Nanobody substitutions against ribosomal protein uS15

How can a binder cover nonpolar side chains that lie among arginines and lysines, when burying a charge without a partner is costly? That is the problem posed by this mostly helical site on bacterial uS15, a protein of the small ribosomal subunit. All structures and outcomes here come from a model's predictions, not from experiment.

Target sequence: MKYSKETSKIIQDAGIDANNVGSSEAQIALLTDRIRSLTEHVKLHKKDVHSRHGLVKLVSERRKQLKYLRKTKLDSYDTLITKLSIRGL

Starting nanobody: QVQLQESGGGLVQAGSSLRLACAATGSIFFIVEMGWYRQAPGKQRGMVAIIDFLGRIKYADSVKGRFTISRDNAKNTVYLQMNSLKPEDTATYYCHALAAYYSDKDLELYDYWGQGTQVTVSS

Co-folded model of the target and the binder:
Amino acid sequence: MKYSKETSKIIQDAGIDANNVGSSEAQIALLTDRIRSLTEHVKLHKKDVHSRHGLVKLVSERRKQLKYLRKTKLDSYDTLITKLSIRGL
Amino acid sequence: QVQLQESGGGLVQAGSSLRLACAATGSIFFIVEMGWYRQAPGKQRGMVAIIDFLGRIKYADSVKGRFTISRDNAKNTVYLQMNSLKPEDTATYYCHALAAYYSDKDLELYDYWGQGTQVTVSS
């Protein structure tokens, strides 16, 4: 699996092992970065329905990954939401 | 905070119709999805019908062709038209809303539930 330099930095900044790039933790970190960038866009462009739809899809996917992580690896879940400053479930 | 107010439940004979309504009030960024769930005594709460902000609709198999969900976006209100009611439709019907709020850094999704309205269908 190929990852950009920016992708690798996001994963590393979240405290995730570079070899775990396909993990739920890595997916949550990447989704969080994308959500925050798109959130700023949607705040400035309130009539952009397509971006709002995309934002909702990203947040819904992150929520699914968070539910899975909490169910399977509770300690990792607690660490990750603190590290990423996510409210949690 | 979102508050959900259900109305339209009651006691009817099999074959009759009812129309449920659920109005969402409160401060929100927007409602992502609204819908109806039902719970009969001794059963788990199950999805009946949901509609999202794009107008996409999903029904439980047991109600397809008999129930119709619709939404009035201007009033943040969802309706459930229930036709050809059967005794097995007897349940408490709960309105559900998935609402979105901005946080400091991103968007958060919250689930809200109404208090429920009883639908009883007699033979």

Numbering runs sequentially along each chain, not by an antibody scheme. Substitutions are always in the binder, and target residues are marked as such. Each candidate is made from and compared with the running best, initially the starting nanobody.

1. Q: What do F53L and L54D in CDR2 do? A: Predicted affinity increases, and both are carried forward. L53 keeps the phenylalanine's contact with target V56 but leaves target H53. Position 54 trades packing against that histidine for a salt bridge to target K57, and the binder's S103 gains a backbone hydrogen bond to target K43. The new charge pair may help, though neither substitution is tested alone.

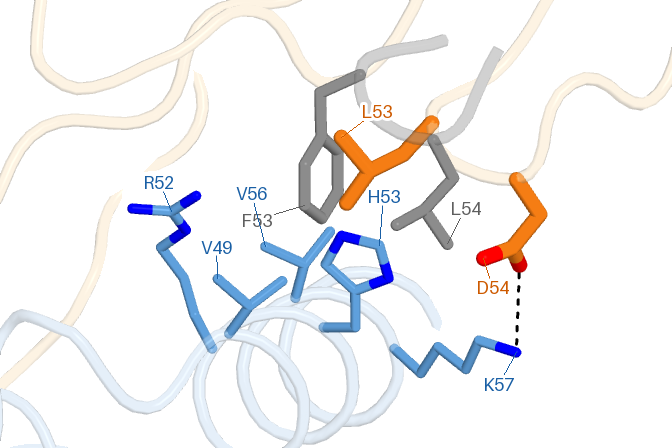
F53L and L54D near target H53, V56 and K57, with old side chains gray, new ones orange and target residues blue. Only one of the repeated predictions is pictured each time, with dashes for its possible hydrogen bonds; only those that persist from model to model count as bonds in the text.

2. Q: How does F29L in CDR1 fare? A: Predicted binding is essentially unchanged, so the running best stands. Neither phenylalanine nor leucine holds a steady target contact here, which may be why the swap matters little.

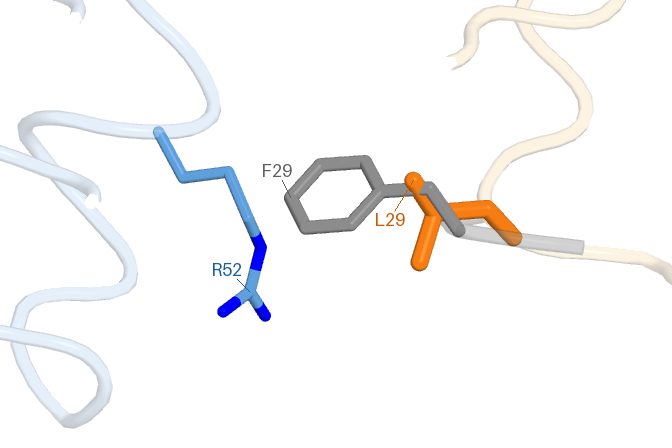
F29L with target R52.

3. Q: What follows from L98K and K105P in CDR3? A: Predicted affinity falls sharply, and the pair is dropped. Previously L98 grazes target R63 and K105 rests against target R36. The candidate cannot be placed reliably, so its contacts offer no explanation. Proline might distort the loop by restricting its backbone.

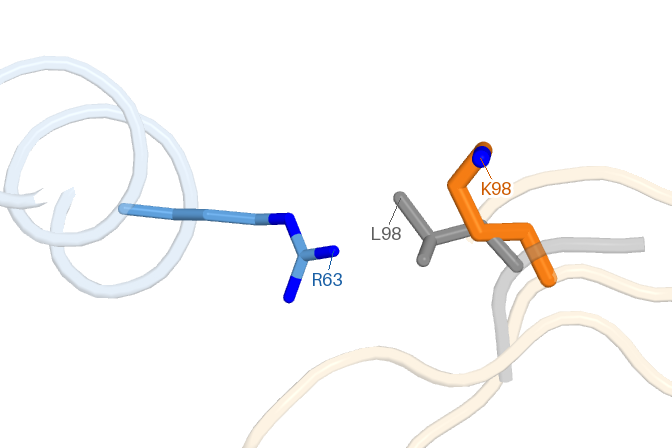
L98K with target R63.

4. Q: What happens with Y102D and Y110A in CDR3? A: The candidate is predicted to bind far more weakly and is discarded. Y102 lies against target T39 and K43, and Y110 against target R87. With both rings gone, no dependable binding arrangement emerges, and the separate costs are unknown.

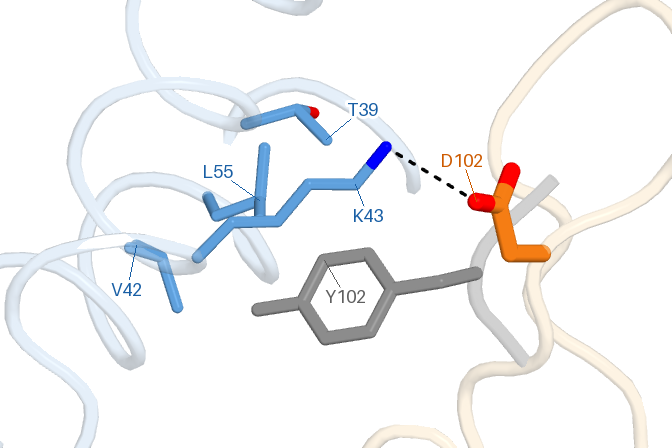
Y102D with target T39, V42, K43 and L55.

5. Q: What about Y110G alone? A: Predicted affinity stays about level, and the running best is retained. Glycine gives up target R87 and just brushes target R63. The binder shifts: F29 settles onto target T39, V42 and K43, while the L53, D54 and S103 contacts described in candidate 1 disappear. Gains and losses seem to cancel, and the dispensable ring at 110 points suspicion at Y102D in candidate 4.

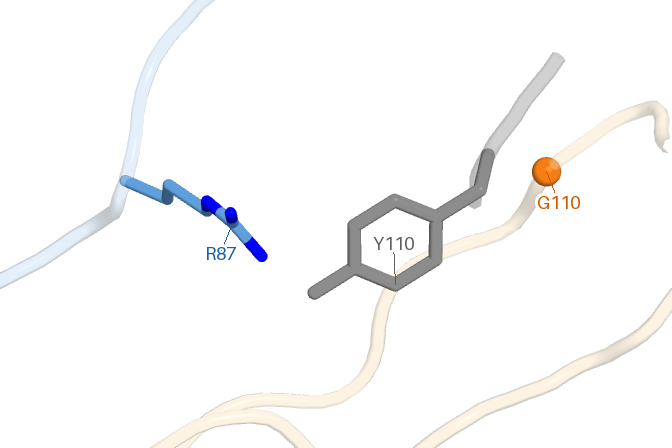
Y110G with target R87.

6. Q: How do Y102L and K105P perform? A: Predicted binding is greatly reduced, and neither is kept. The substitutions replace side chains lying against target T39 and K43 (Y102) and target R36 (K105), and no trustworthy complex results. Lost aromatic packing, a constrained backbone or both could be responsible.

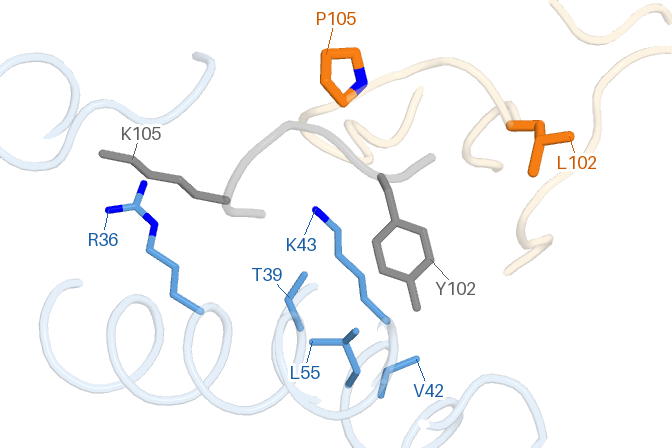
Y102L and K105P overlaid on the earlier pose, with target R36, T39 and K43.

7. Q: What is the effect of S103V, L107V and Y110G in CDR3? A: Predicted affinity rises, making this the running best. Position 103 exchanges its backbone hydrogen bond to target K43 for packing on target R87, which position 110 vacates. Position 107 leaves target L55, V56 and V59 to meet target T39 and form a backbone hydrogen bond with target R62. As the binder shifts, F29 gains target T39, V42 and K43, and CDR2 loses target V56 and K57. Since Y110G alone is neutral, one or both valines probably contribute, perhaps by suiting the shifted position.

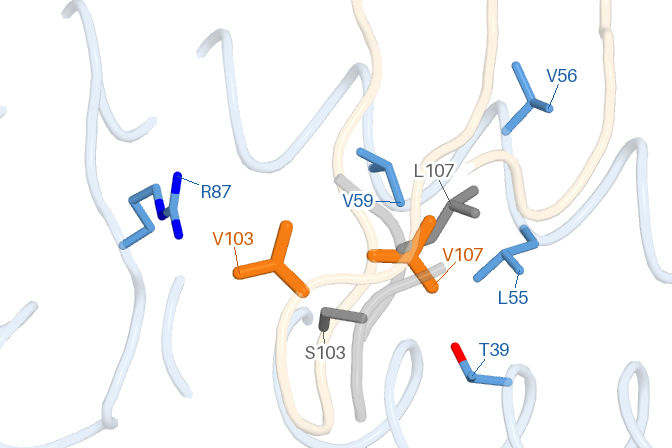
L107V and S103V with target T39, L55, V56, V59 and R87.

8. Q: Where do D54N in CDR2 and L109W in CDR3 lead? A: Predicted affinity decreases steeply, so both are left behind. In the running best, D54 hydrogen-bonds to target H53, while L109 covers target V56, V59 and S60 and makes a backbone hydrogen bond to target R63. Afterwards the binder moves, N54 has no lasting partner and W109 only skims target L55. The binder's L53 also loses target R52 and H53. Tryptophan may be too bulky here, though the lost aspartate could matter too.

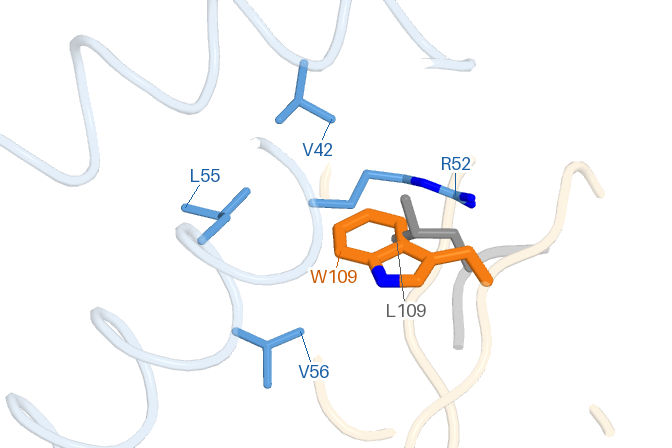
L109W with target V42, R52, L55 and V56, the old binder overlaid on the new pose.

9. Q: What do F30I in CDR1 and Y102I in CDR3 bring? A: This candidate is predicted to bind more weakly and is set aside. F30 spans target R52, L55 and V56, whereas isoleucine reaches just the valine. I102 scarcely meets target K43, against which tyrosine packs. CDR3 gains packing elsewhere, but F29 and L53 lose some. Branched side chains seem to cover this surface less well than flat rings.

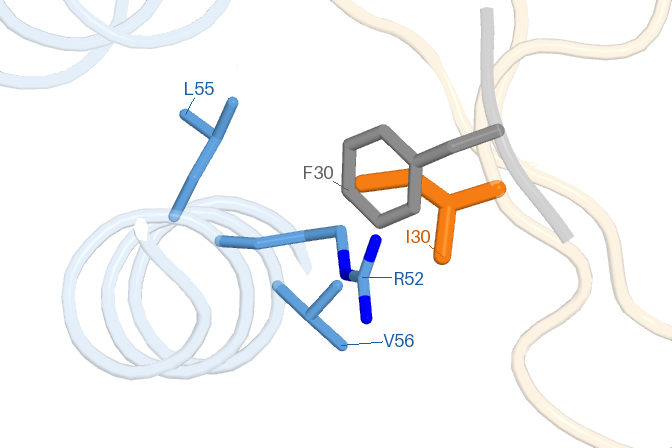
F30I with target R52, L55 and V56.

10. Q: How do K105Y and L109E in CDR3 compare with the running best? A: Predicted binding is much reduced, and they are not adopted. Position 105 makes glancing contacts before and after, around target R36. E109 forms a salt bridge with target R63 and still touches target V59, but loses target V56 and S60 and the backbone hydrogen bond. The binder shifts, taking F29 off target T39 and K43 and F30 off target L55. The charge pair apparently cannot offset this rearrangement.

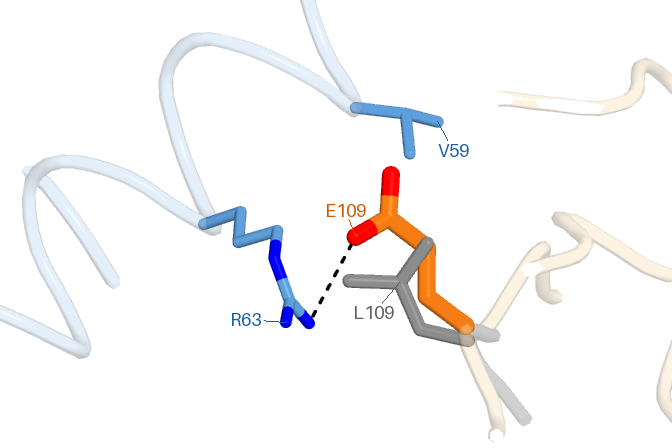
L109E with target V59 and R63, the old binder overlaid on the new pose.

11. Q: What comes of V32W, L53D and Y102D, one in each CDR? A: Predicted affinity falls a long way, and the running best stays. The original side chains lie against target V56 (V32), R52 and H53 (L53), and K43 (Y102). The candidate has no credible placement. Tryptophan may crowd the valine, and short aspartates may be poor replacements for packing, even beside basic residues.

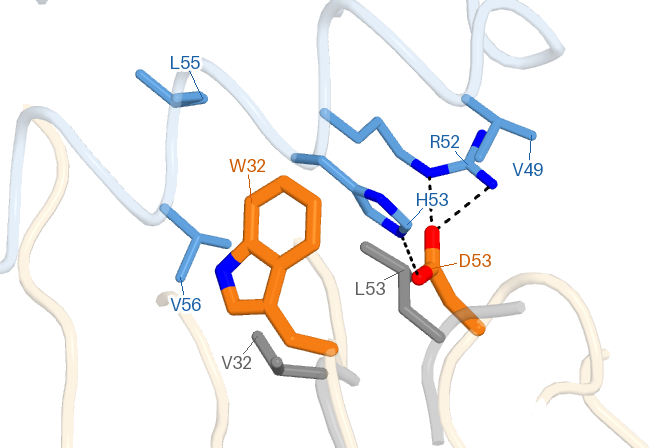
L53D and V32W with target R52, H53, L55 and V56.

12. Q: What results from Y102R and L109D? A: Predicted affinity decreases, and the pair is not kept. R102 touches target T39 but brings positive charge close to target K43, the tyrosine's partner. D109 retains the backbone hydrogen bond to target R63 and adds a salt bridge, but abandons target V56, V59 and S60. Repulsion or lost packing plausibly outweighs the bridge.

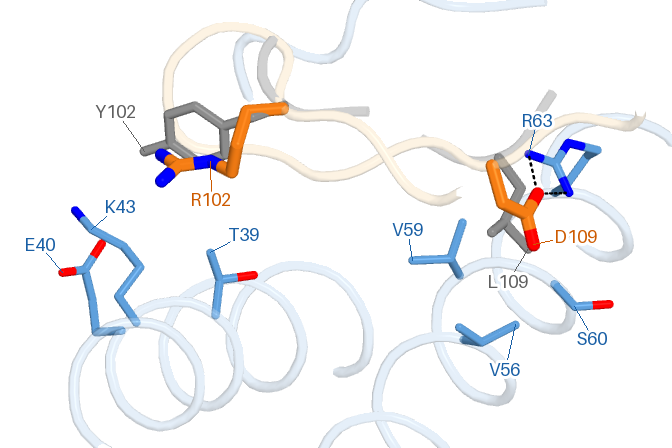
L109D and Y102R with target T39, K43, V56, V59 and R63.

13. Q: How do F30V, Y102V and L109R do together? A: The candidate is predicted to bind much more weakly and is dropped, with no reliable complex to inspect. It removes the rings lying on target R52, L55 and V56 (F30) and K43 (Y102), and puts a positive charge where L109 meets target V59 and R63. Any of these could hurt.

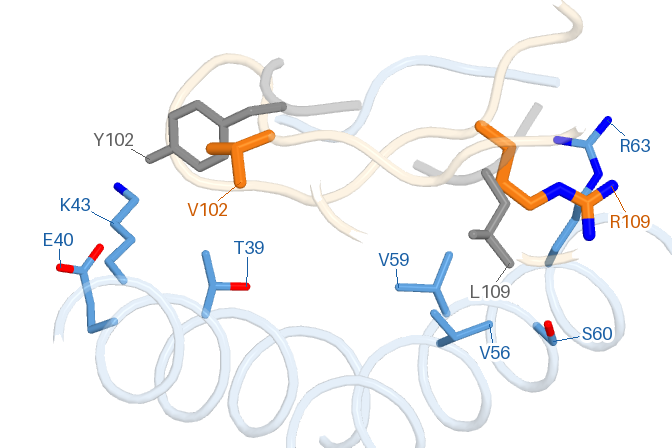
L109R and Y102V with target T39, K43, V56, V59 and R63.

14. Q: What does F29L do in the current running best? A: Predicted binding is improved, and the substitution is carried forward. F29 lies across target T39, V42, K43 and L55. Leucine keeps just target V42, which the binder's F30 now also reaches, so the smaller side chain may make room for its neighbor. The same substitution is neutral in candidate 2, where position 29 has no steady contact: its value appears to depend on how the binder sits.

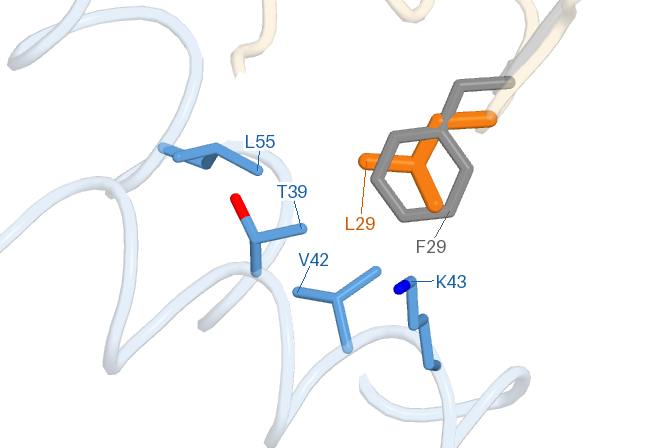
F29L with target T39, V42, K43 and L55.

15. Q: What follows from L53I, Y102T and V107P? A: Predicted affinity falls heavily, and all are discarded. The binder docks differently. Position 53 moves from target R52 and H53 to target V59, T102 loses the tyrosine's hold on target K43, and P107 lands on target V56. Its former packing on target T39 and backbone hydrogen bond to target R62 are gone, perhaps because proline reshapes the loop.

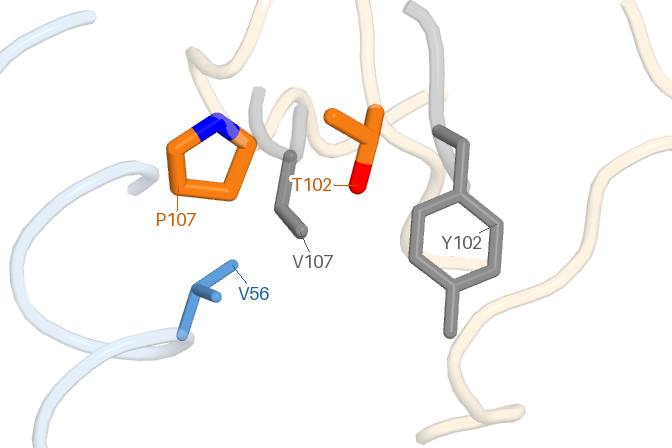
V107P and Y102T with target V56, the old binder overlaid on the new pose.

16. Q: What is the outcome of L98K and A100V in CDR3? A: The candidate is predicted to bind more tightly and becomes the running best. Position 98 has no steady target contact either way, while V100 lightly touches target L55 and V56, which alanine does not. Meanwhile V107 loses target T39, and L109 loses target V56 and V59. These contacts do not explain the gain. Tolerance of K98 here does make K105P the likelier problem in candidate 3.

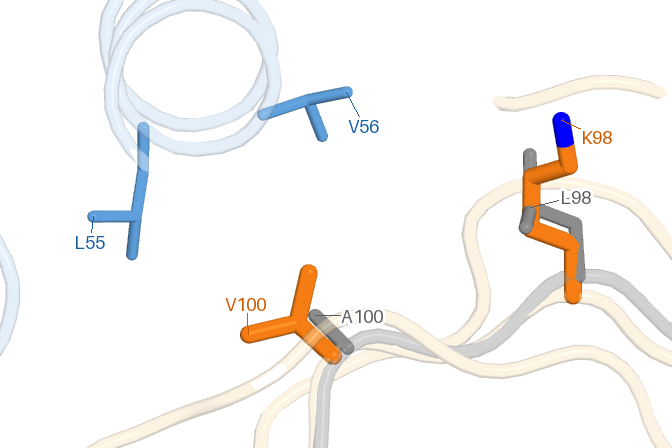
A100V and L98K with target L55 and V56.

17. Q: What happens with V103L, D106Y and E108P in CDR3? A: Predicted binding is severely reduced, and the running best holds. Beforehand, V103 rests on target R87, D106 forms salt bridges with target R36 and R62, and E108 with target R62 and R63. No convincing complex remains. Removing both carboxylates from this arginine cluster is a likely cause, though proline or leucine may contribute.

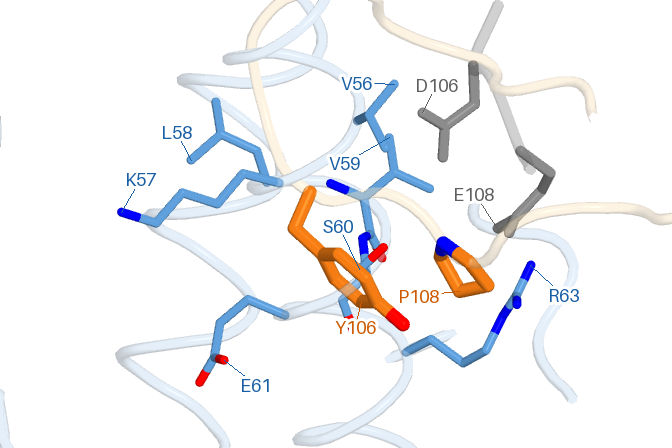
D106Y and E108P overlaid on the earlier pose, with target V56, V59, S60 and R63.

18. Q: How do F30R and V107I fare? A: Predicted affinity decreases greatly, and neither is retained. F30 covers target V42, R52, L55 and V56, and the backbone of V107 hydrogen-bonds to target R62. The candidate's placement is uncertain. Arginine seems ill suited to a nonpolar patch bordered by positive charge, but the isoleucine's share is unknown.

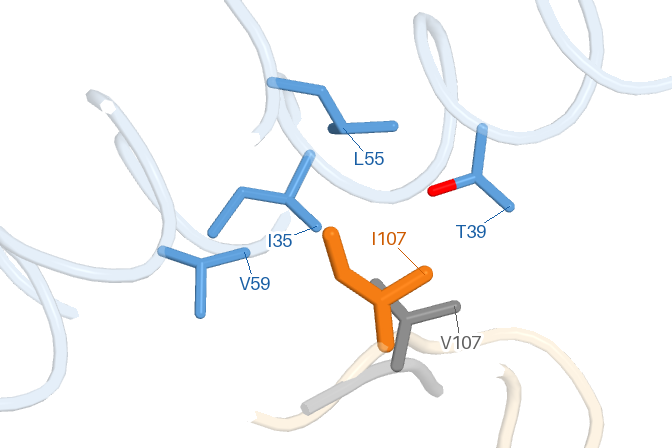
V107I with target I35, T39, L55 and V59.

Candidate 16 is the overall best, predicted to bind far more tightly than the start and with a confidently modelled interface. It carries F29L, F53L, L54D, L98K, A100V, S103V, L107V and Y110G.

Final sequence: QVQLQESGGGLVQAGSSLRLACAATGSILFIVEMGWYRQAPGKQRGMVAIIDLDGRIKYADSVKGRFTISRDNAKNTVYLQMNSLKPEDTATYYCHAKAVYYVDKDVELGDYWGQGTQVTVSS

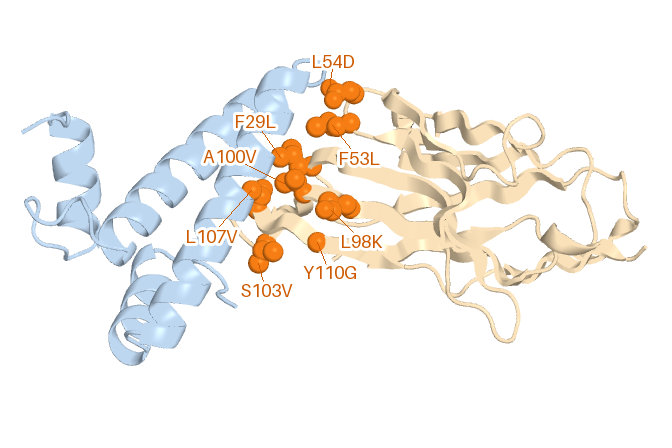
The final complex, with the target pale blue, the binder pale orange and side chains that differ from the start as orange spheres.

For this target, the predictions favor nonpolar cover on the exposed helical patch and acidic partners for the arginine cluster. The binder's aromatic F30, flanked by the aliphatic L29 and V32, covers target V42, R52, L55 and V56. L53 and D54 engage target H53 through packing and a hydrogen bond. In CDR3, the ring of Y102 lies on target K43, while Y101 hydrogen-bonds to target R87 and V103 packs against it. Acidic D106 and E108 pair with target R36, R62 and R63, supported by backbone hydrogen bonds from V107 and L109.

The predictions disfavor replacing the rings at binder positions 30 and 102, putting charge or tryptophan at 109, removing the acids at 106 and 108, and introducing proline at 105, 107 or 108. Each of these warnings rests on combined substitutions, so individual blame remains an inference.